Researcher: The target is the arginyl tRNA synthetase N-terminal domain-containing protein from Altarchaeum: MQELRNLTKMLSNIKTRILSELRKFDKNASCEFSEHCDFTSTLAFKLAKKQNKNPANIAEEIVHKISYDLKDAVKVKAVNGYLNFYLTDKFYSEILPEIPDFKFEKQEKII

The starting antibody Fv, numbered sequentially along each chain, is: VH: QVQLVQSGAEVKKPGASVKVSCKAFGYTFTDNALHWVRQAPGQGLEWVGWINPIRGRTNYAQKFQGRVTMTRDTSISTAYMELSRLRSDDTAVYYCARLQPDIYVLDIWGQGTMVTVSS VL: DIQMTQSPSSVSASVGDRVTIACRASESNSFFFNWYQQRPGKAPQLLIYALYMLQSGVPSRFSGSGSGTDFTLTINSLQPEDFATYYCQQKSNFTWTFGGGTKLEIK

Folding the sequences together gives this model.
């Protein structure tokens, strides 16, 4: 019970970190859960429409600018304009070092 | 050639259960979530849920929670949807459809399975 | 789950007409919004993803737009092959929702 509450709090904190990085580009930027990855965002499509640019190019630029500040917990990938976020093994090790199978179980719960 | 092939039509009585299969060809089955979508005769599309084949995690539309079970057998690249306590308004064509995660759409659809529920 | 209201439920139009189909969502502030075309007796096919992006092979007479909770599909210069049923669809986290559909019929 205490471990589940800690996990929920840590997941909320990592989502907040992701949003903080995305909101450097748009104050109303969002991300959400996905059946494919841990979190995903359509921010690049929104910015591309406003700037009349290619969303795939904008997504790559965003990944370049935010990846370093997230790399301890989150790997960021641009795919056809979508921003996909994958929680790292380092993140799982820091949250629940005493539960070695947690990373597989947590990914399935998010997905 | 990528395709999804579904089991054949079913006729059921109210209160029974039905299990529809969906076999994947031409791609790595565990790479893509599979969705189930139904369509009653003359009606629109209704999302039922999805399954991620790696560990069998599912998510169902609230309307079907408690009546639907989605499973898979990765050794034969086949997904299943079972709907229980059938009633006449469950009469529909049931589609399986593959998530294309590069653009978050359902890109490949099975041929559909007609399930008829009648007394 | 998200509620989606699609309108009109049917529309009659002539070849060459401009047709606009609308969807309203109970919530949305993302570009996880798609349009599908379904011909009679066939499975649906993707037209538009990410609110406004045309799928490969889709004619440029199709376009998607929207903001907030209001979304539209526009077909400019309607062609005979465009007589079909159209569905909007939204994703919110793990949950997918389709609109009720718009049947486009020849006048």

Modeller: All structures and binding outcomes here are predictions from modelled complexes, not measurements.

Researcher: The starting design is our reference. What comes of glycine in place of light Tyr49, with arginine in place of light Lys91?

Modeller: The tyrosine rests against target Phe45 and Tyr82, while the lysine forms a salt bridge with target Glu32 and a hydrogen bond to the Phe33 backbone. Predicted binding is reduced. Arginine keeps those links and adds target Glu35, but glycine makes no lasting contact. Losing the ring is the likelier cause, though this round cannot separate the substitutions.

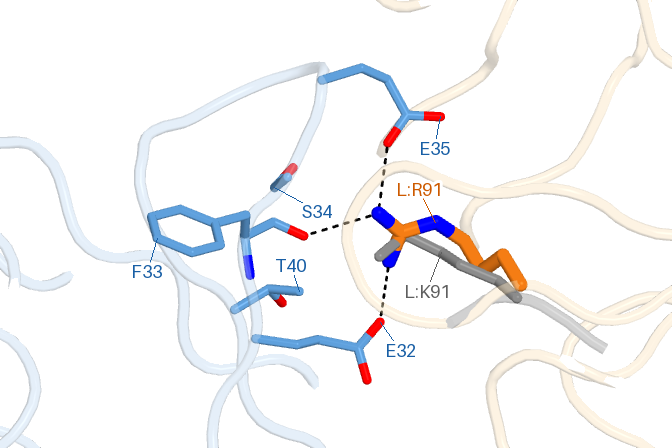
Arginine (orange) in place of light Lys91 (gray), with target Glu32, Phe33 and Glu35 in blue. Only one of the repeated predictions is pictured each time, with dashes for its possible hydrogen bonds; some don't hold up in repeat predictions, and the text doesn't count them.

Researcher: And glutamate in place of light Phe31, which lies against target Thr42, Phe45 and Lys46?

Modeller: Predicted affinity is lower. Glutamate hydrogen-bonds to target Thr42 but leaves Phe45 and Lys46, suggesting that this patch prefers a broad nonpolar side chain.

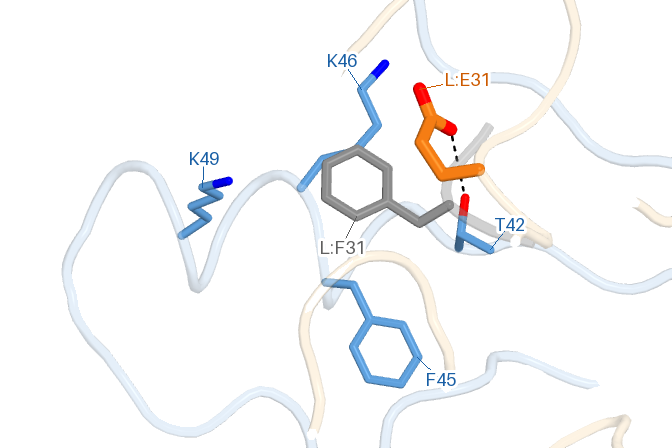
Glutamate in place of light Phe31, near target Thr42, Phe45 and Lys46.

Researcher: What about histidine in place of light Lys91, the partner of target Glu32 and Phe33?

Modeller: That is predicted to be severely damaging. No reliable bound arrangement emerges, so contacts cannot explain it. Histidine, shorter and mostly neutral, may pair poorly with the target's glutamate.

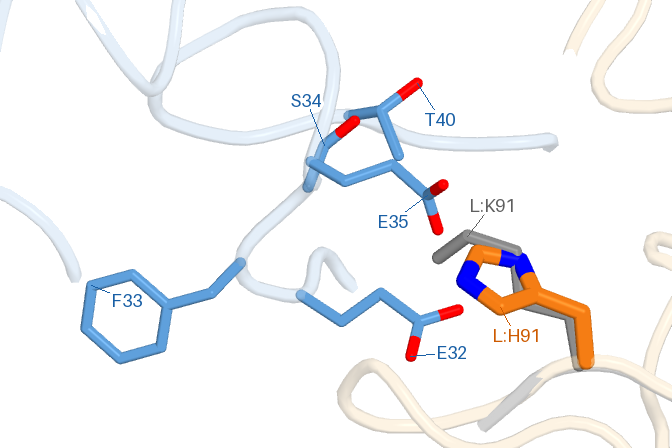
Histidine in place of light Lys91, near target Glu32 and Phe33.

Researcher: Light Tyr52 touches target Phe45 and Lys49 and hydrogen-bonds to the Phe45 backbone. How does isoleucine fare in its place?

Modeller: The modelled interface deteriorates sharply. Isoleucine finds no stable partner, and light Met53 loses target Phe45 and Pro55. The tyrosine probably helps seat the whole loop.

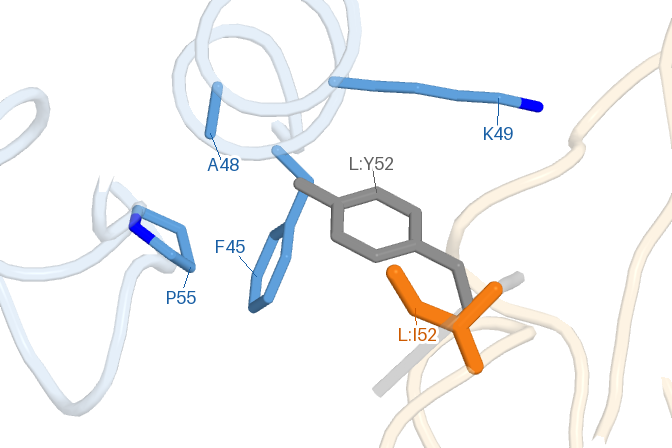
Isoleucine in place of light Tyr52, near target Phe45, Lys49 and Pro55.

Researcher: What does asparagine do in place of heavy Asp102, which sits against target Val79?

Modeller: Predicted binding is essentially unchanged. That contact persists, and a backbone hydrogen bond to target Asn80 appears, while light Phe31 loses its bond to target Thr42. The charge seems dispensable.

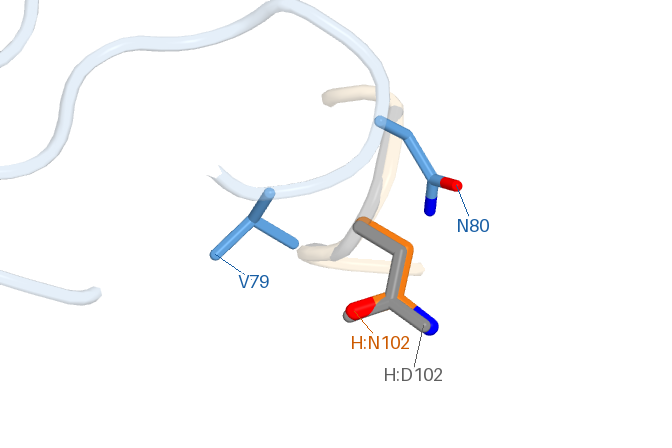
Asparagine in place of heavy Asp102, beside target Val79 and Asn80.

Researcher: Take asparagine in place of both heavy Leu99 and light Tyr52.

Modeller: The leucine touches target Glu35, and the tyrosine target Phe45 and Lys49. The pair lowers predicted affinity. Heavy Asn99 hydrogen-bonds to target Glu35 and His36, but heavy His35 loses its bond to that glutamate, and light Asn52 has no steady partner. The new polar contacts apparently do not cover the losses.

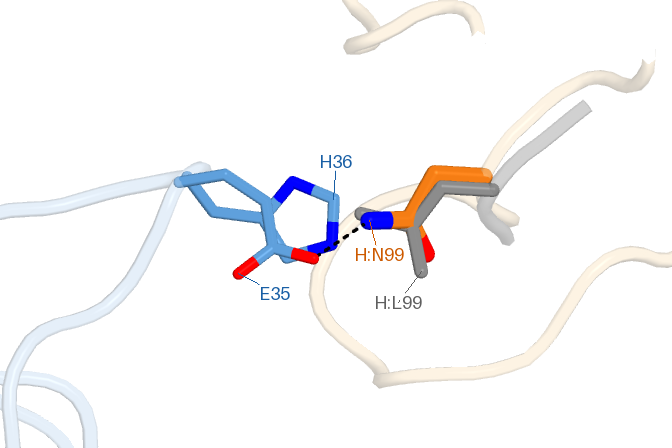
Asparagine in place of heavy Leu99, beside target Glu35 and His36.

Researcher: How about phenylalanine in place of light Tyr52, with methionine in place of light Phe94?

Modeller: The tyrosine bonds to the backbone of target Phe45, and light Phe94 covers target Phe33 and Ser34. Predicted binding is greatly reduced. The complex is too uncertain to read contacts from, so the missing hydroxyl, the missing ring or both could be responsible.

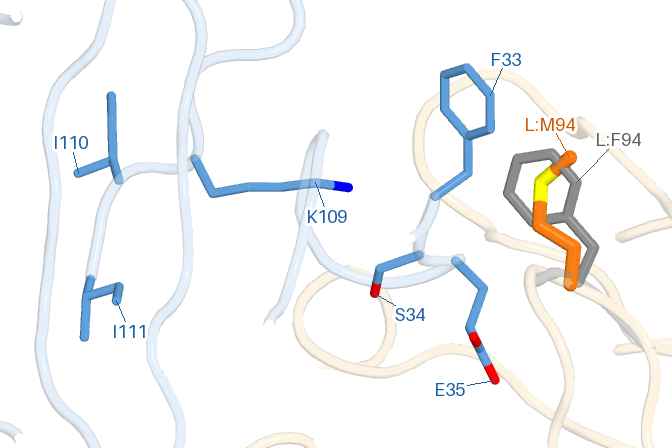
Methionine in place of light Phe94, near target Phe33 and Ser34.

Researcher: What follows from serine in place of heavy Asn52, with aspartate in place of light Asn29?

Modeller: Heavy Asn52 hydrogen-bonds to the backbone of target Glu35, while light Asn29 has no regular contact. Predicted binding is improved, and this becomes the reference. Neither new residue holds the target consistently in this round, so the contacts leave the gain unexplained.

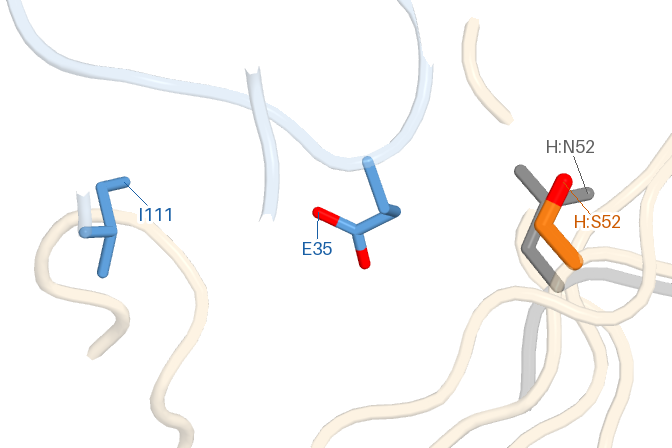
Serine in place of heavy Asn52, near target Glu35 and Ile111.

Researcher: And histidine in place of heavy Thr58, with tryptophan in place of light Tyr52?

Modeller: The threonine only grazes target Glu108, whereas the tyrosine holds target Phe45 and Lys49. The modelled interface deteriorates. Histidine makes no stable contact, and tryptophan lies against target Ala48, Lys49 and Pro55 without bonding to Phae45. Extra bulk may be a poor exchange for that bond.

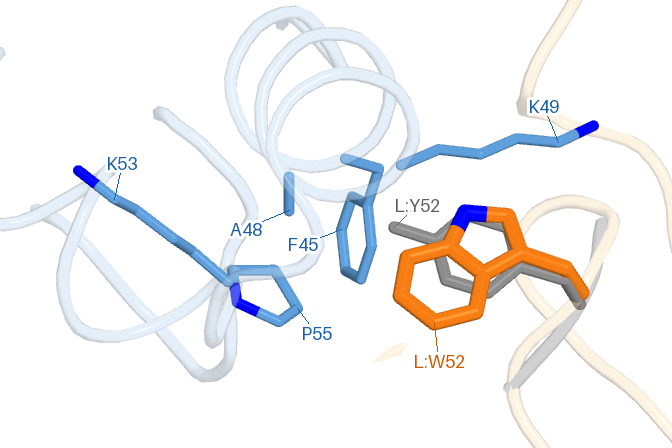
Tryptophan in place of light Tyr52, near target Phe45, Ala48, Lys49 and Pro55.

Researcher: What about glycine in place of light Phe31, which spans target Thr42, Phe45 and Lys46?

Modeller: It is predicted to be damaging. Glycine merely brushes target Thr42, although light Ser30 gains a backbone bond there. As with glutamate, lost ring packing is the likely cost.

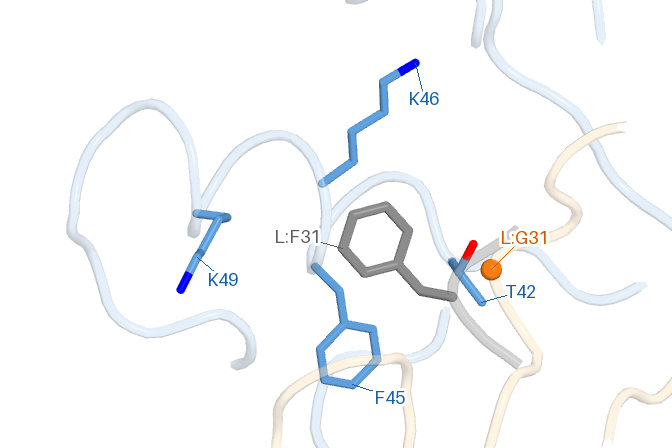
Glycine in place of light Phe31, near target Thr42, Phe45 and Lys46.

Researcher: Suppose glycine in place of light Phe31 comes with aspartate in place of light Tyr52. Both original rings touch target Phe45.

Modeller: Predicted affinity is lower than the reference's. Glycine makes a backbone bond to target Tyr82 and aspartate a salt bridge to target Lys49, but light Tyr49 also loses target Phe45. Charge pairing seems unable to replace the aromatic cluster.

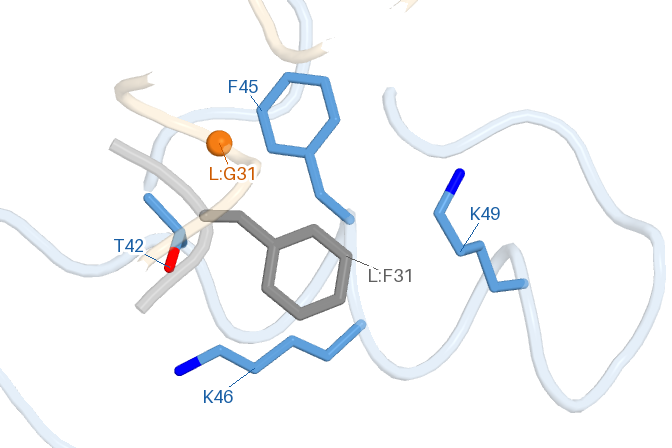
Glycine in place of light Phe31, with target Thr42, Phe45, Lys46 and Lys49.

Researcher: What happens with tryptophan in place of light Tyr52 and lysine in place of light Trp96?

Modeller: The originals hydrogen-bond to the target's Phe45 backbone and Glu35, respectively. Predicted binding is reduced. Lysine forms a salt bridge with target Glu35, while the new tryptophan meets target Lys49 and Pro55 but misses Phae45. Either substitution could carry the cost.

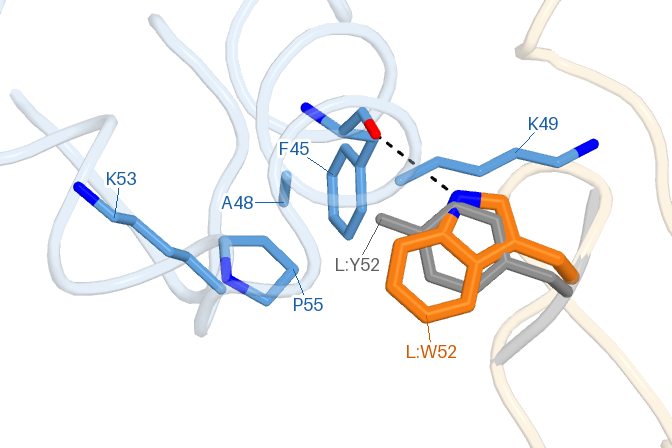
Tryptophan in place of light Tyr52, with target Phe45, Lys49 and Pro55.

Researcher: And lysine in place of heavy Thr58, with glutamine in place of light Ser92?

Modeller: The threonine skims target Glu108, and the serine target Glu32. The pair is predicted to be advantageous and joins the reference. Lysine just reaches target Glu105, glutamine stays marginal at target Glu32, and heavy Arg57 gains a hydrogen bond to the target's Ser34 backbone. Positive charge near an acidic stretch may help, but neither substitution can be credited alone.

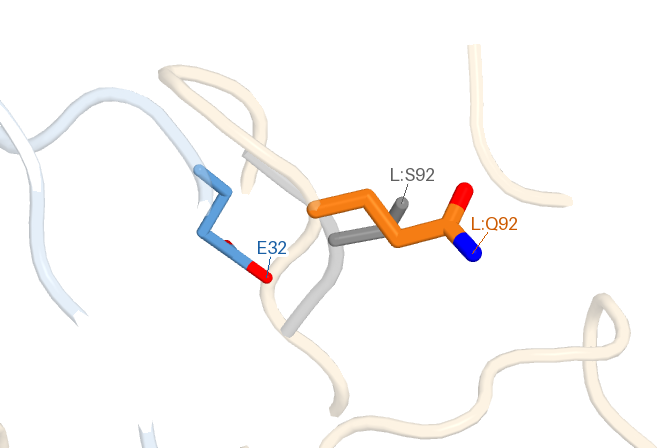
Glutamine in place of light Ser92, beside target Glu32.

Researcher: Heavy Ile103 meets target Tyr82 through packing and a backbone hydrogen bond. What does leucine do in its place?

Modeller: It is predicted to be tolerated, with no clear gain, so isoleucine stays. The backbone bond survives without the packing, suggesting that exact side-chain shape is secondary here.

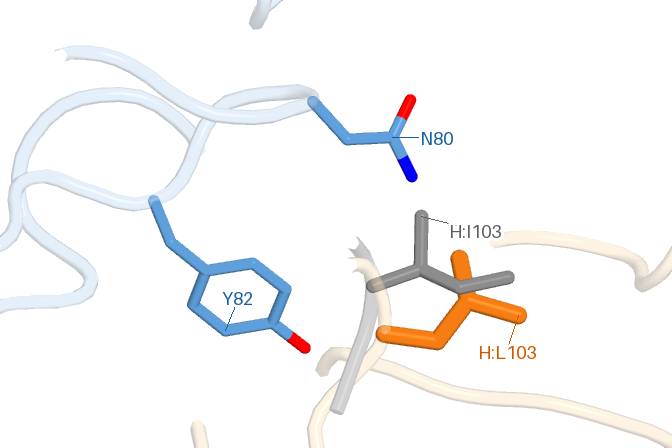
Leucine in place of heavy Ile103, beside target Asn80 and Tyr82.

Researcher: How about valine in place of heavy Tyr104, with isoleucine in place of light Phe94?

Modeller: The tyrosine hydrogen-bonds to target Ser34, Thr40 and Asn84 and leans on Tyr82. The phenylalanine touches target Phe33, Ser34 and Glu108. Predicted affinity is far lower. Valine contacts target His36 and Tyr82, and isoleucine retains target Phe33 and Ser34. The vanished hydrogen bonds are a plausible cause, though the light substitution may contribute.

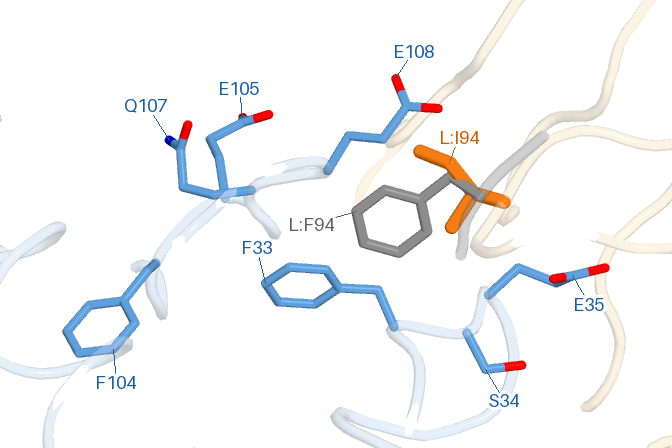
Isoleucine in place of light Phe94, near target Phe33, Ser34 and Glu108.

Researcher: What about serine in place of heavy Ala33, which rests against target Glu35?

Modeller: The modelled interface improves, and serine enters the reference. It keeps the contact and adds a hydrogen bond to that glutamate, against which heavy His35 now also packs. A small hydroxyl probably satisfies the carboxylate without crowding it.

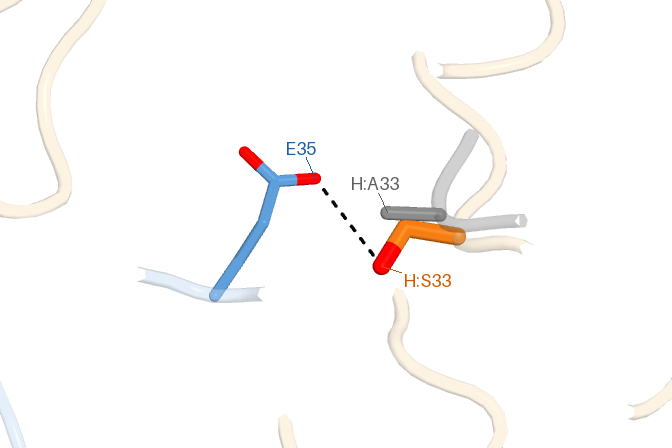
Serine in place of heavy Ala33, beside target Glu35.

Researcher: And histidine in place of heavy Pro101, which touches target His36?

Modeller: Predicted binding is about the same, so proline stays. Histidine keeps that contact, and either ring appears adequate.

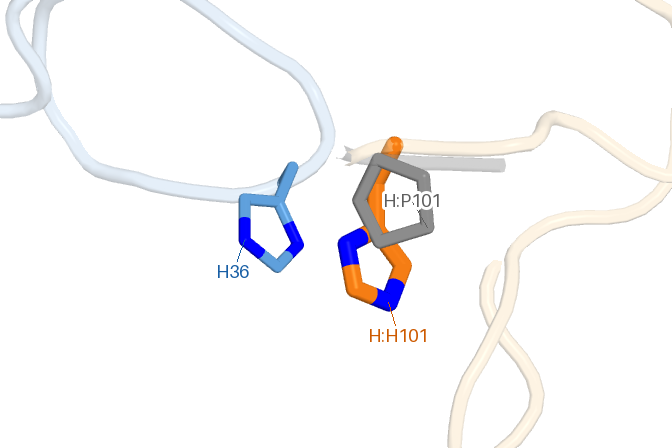
Histidine in place of heavy Pro101, beside target His36.

Researcher: Which design ranks highest overall?

Modeller: The one carrying heavy Ser33, Ser52 and Lys58 with light Asp29 and Gln92. Its predicted binding is greatly improved over the start, and its confidently modelled interface includes a salt bridge from light Asp29 to target Lys46. Its sequence is: VH: QVQLVQSGAEVKKPGASVKVSCKAFGYTFTDNSLHWVRQAPGQGLEWVGWISPIRGRKNYAQKFQGRVTMTRDTSISTAYMELSRLRSDDTAVYYCARLQPDIYVLDIWGQGTMVTVSS VL: DIQMTQSPSSVSASVGDRVTIACRASESDSFFFNWYQQRPGKAPQLLIYALYMLQSGVPSRFSGSGSGTDFTLTINSLQPEDFATYYCQQKQNFTWTFGGGTKLEIK

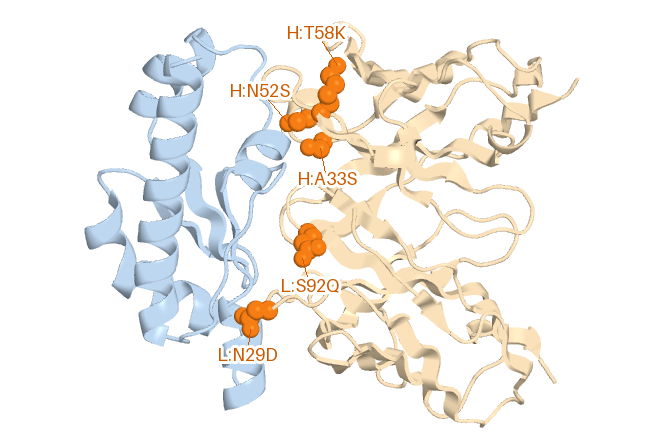
The whole complex, with the target pale blue, the binder pale orange and side chains that differ from the start as orange spheres.

Researcher: What does this target want from a binder?

Modeller: The predictions favor aromatic side chains around target Phe45, especially light Phe31 and Tyr52, and probably light Tyr49. They favor a long, positive side chain, light Lys91, at target Glu32, and hydrogen-bond donors around target Glu35: heavy Ser33 and His35, and light Trp96. Heavy Tyr104 and light Phe94 also look worth keeping, though that evidence comes from paired substitutions. Heavy positions 101 to 103 allow some variation.

They disfavor shrinking the rings around target Phe45 or replacing them with acids, and putting histidine at light position 91. Every variant lacking light Tyr52 has lower predicted affinity, even when it gains a salt bridge.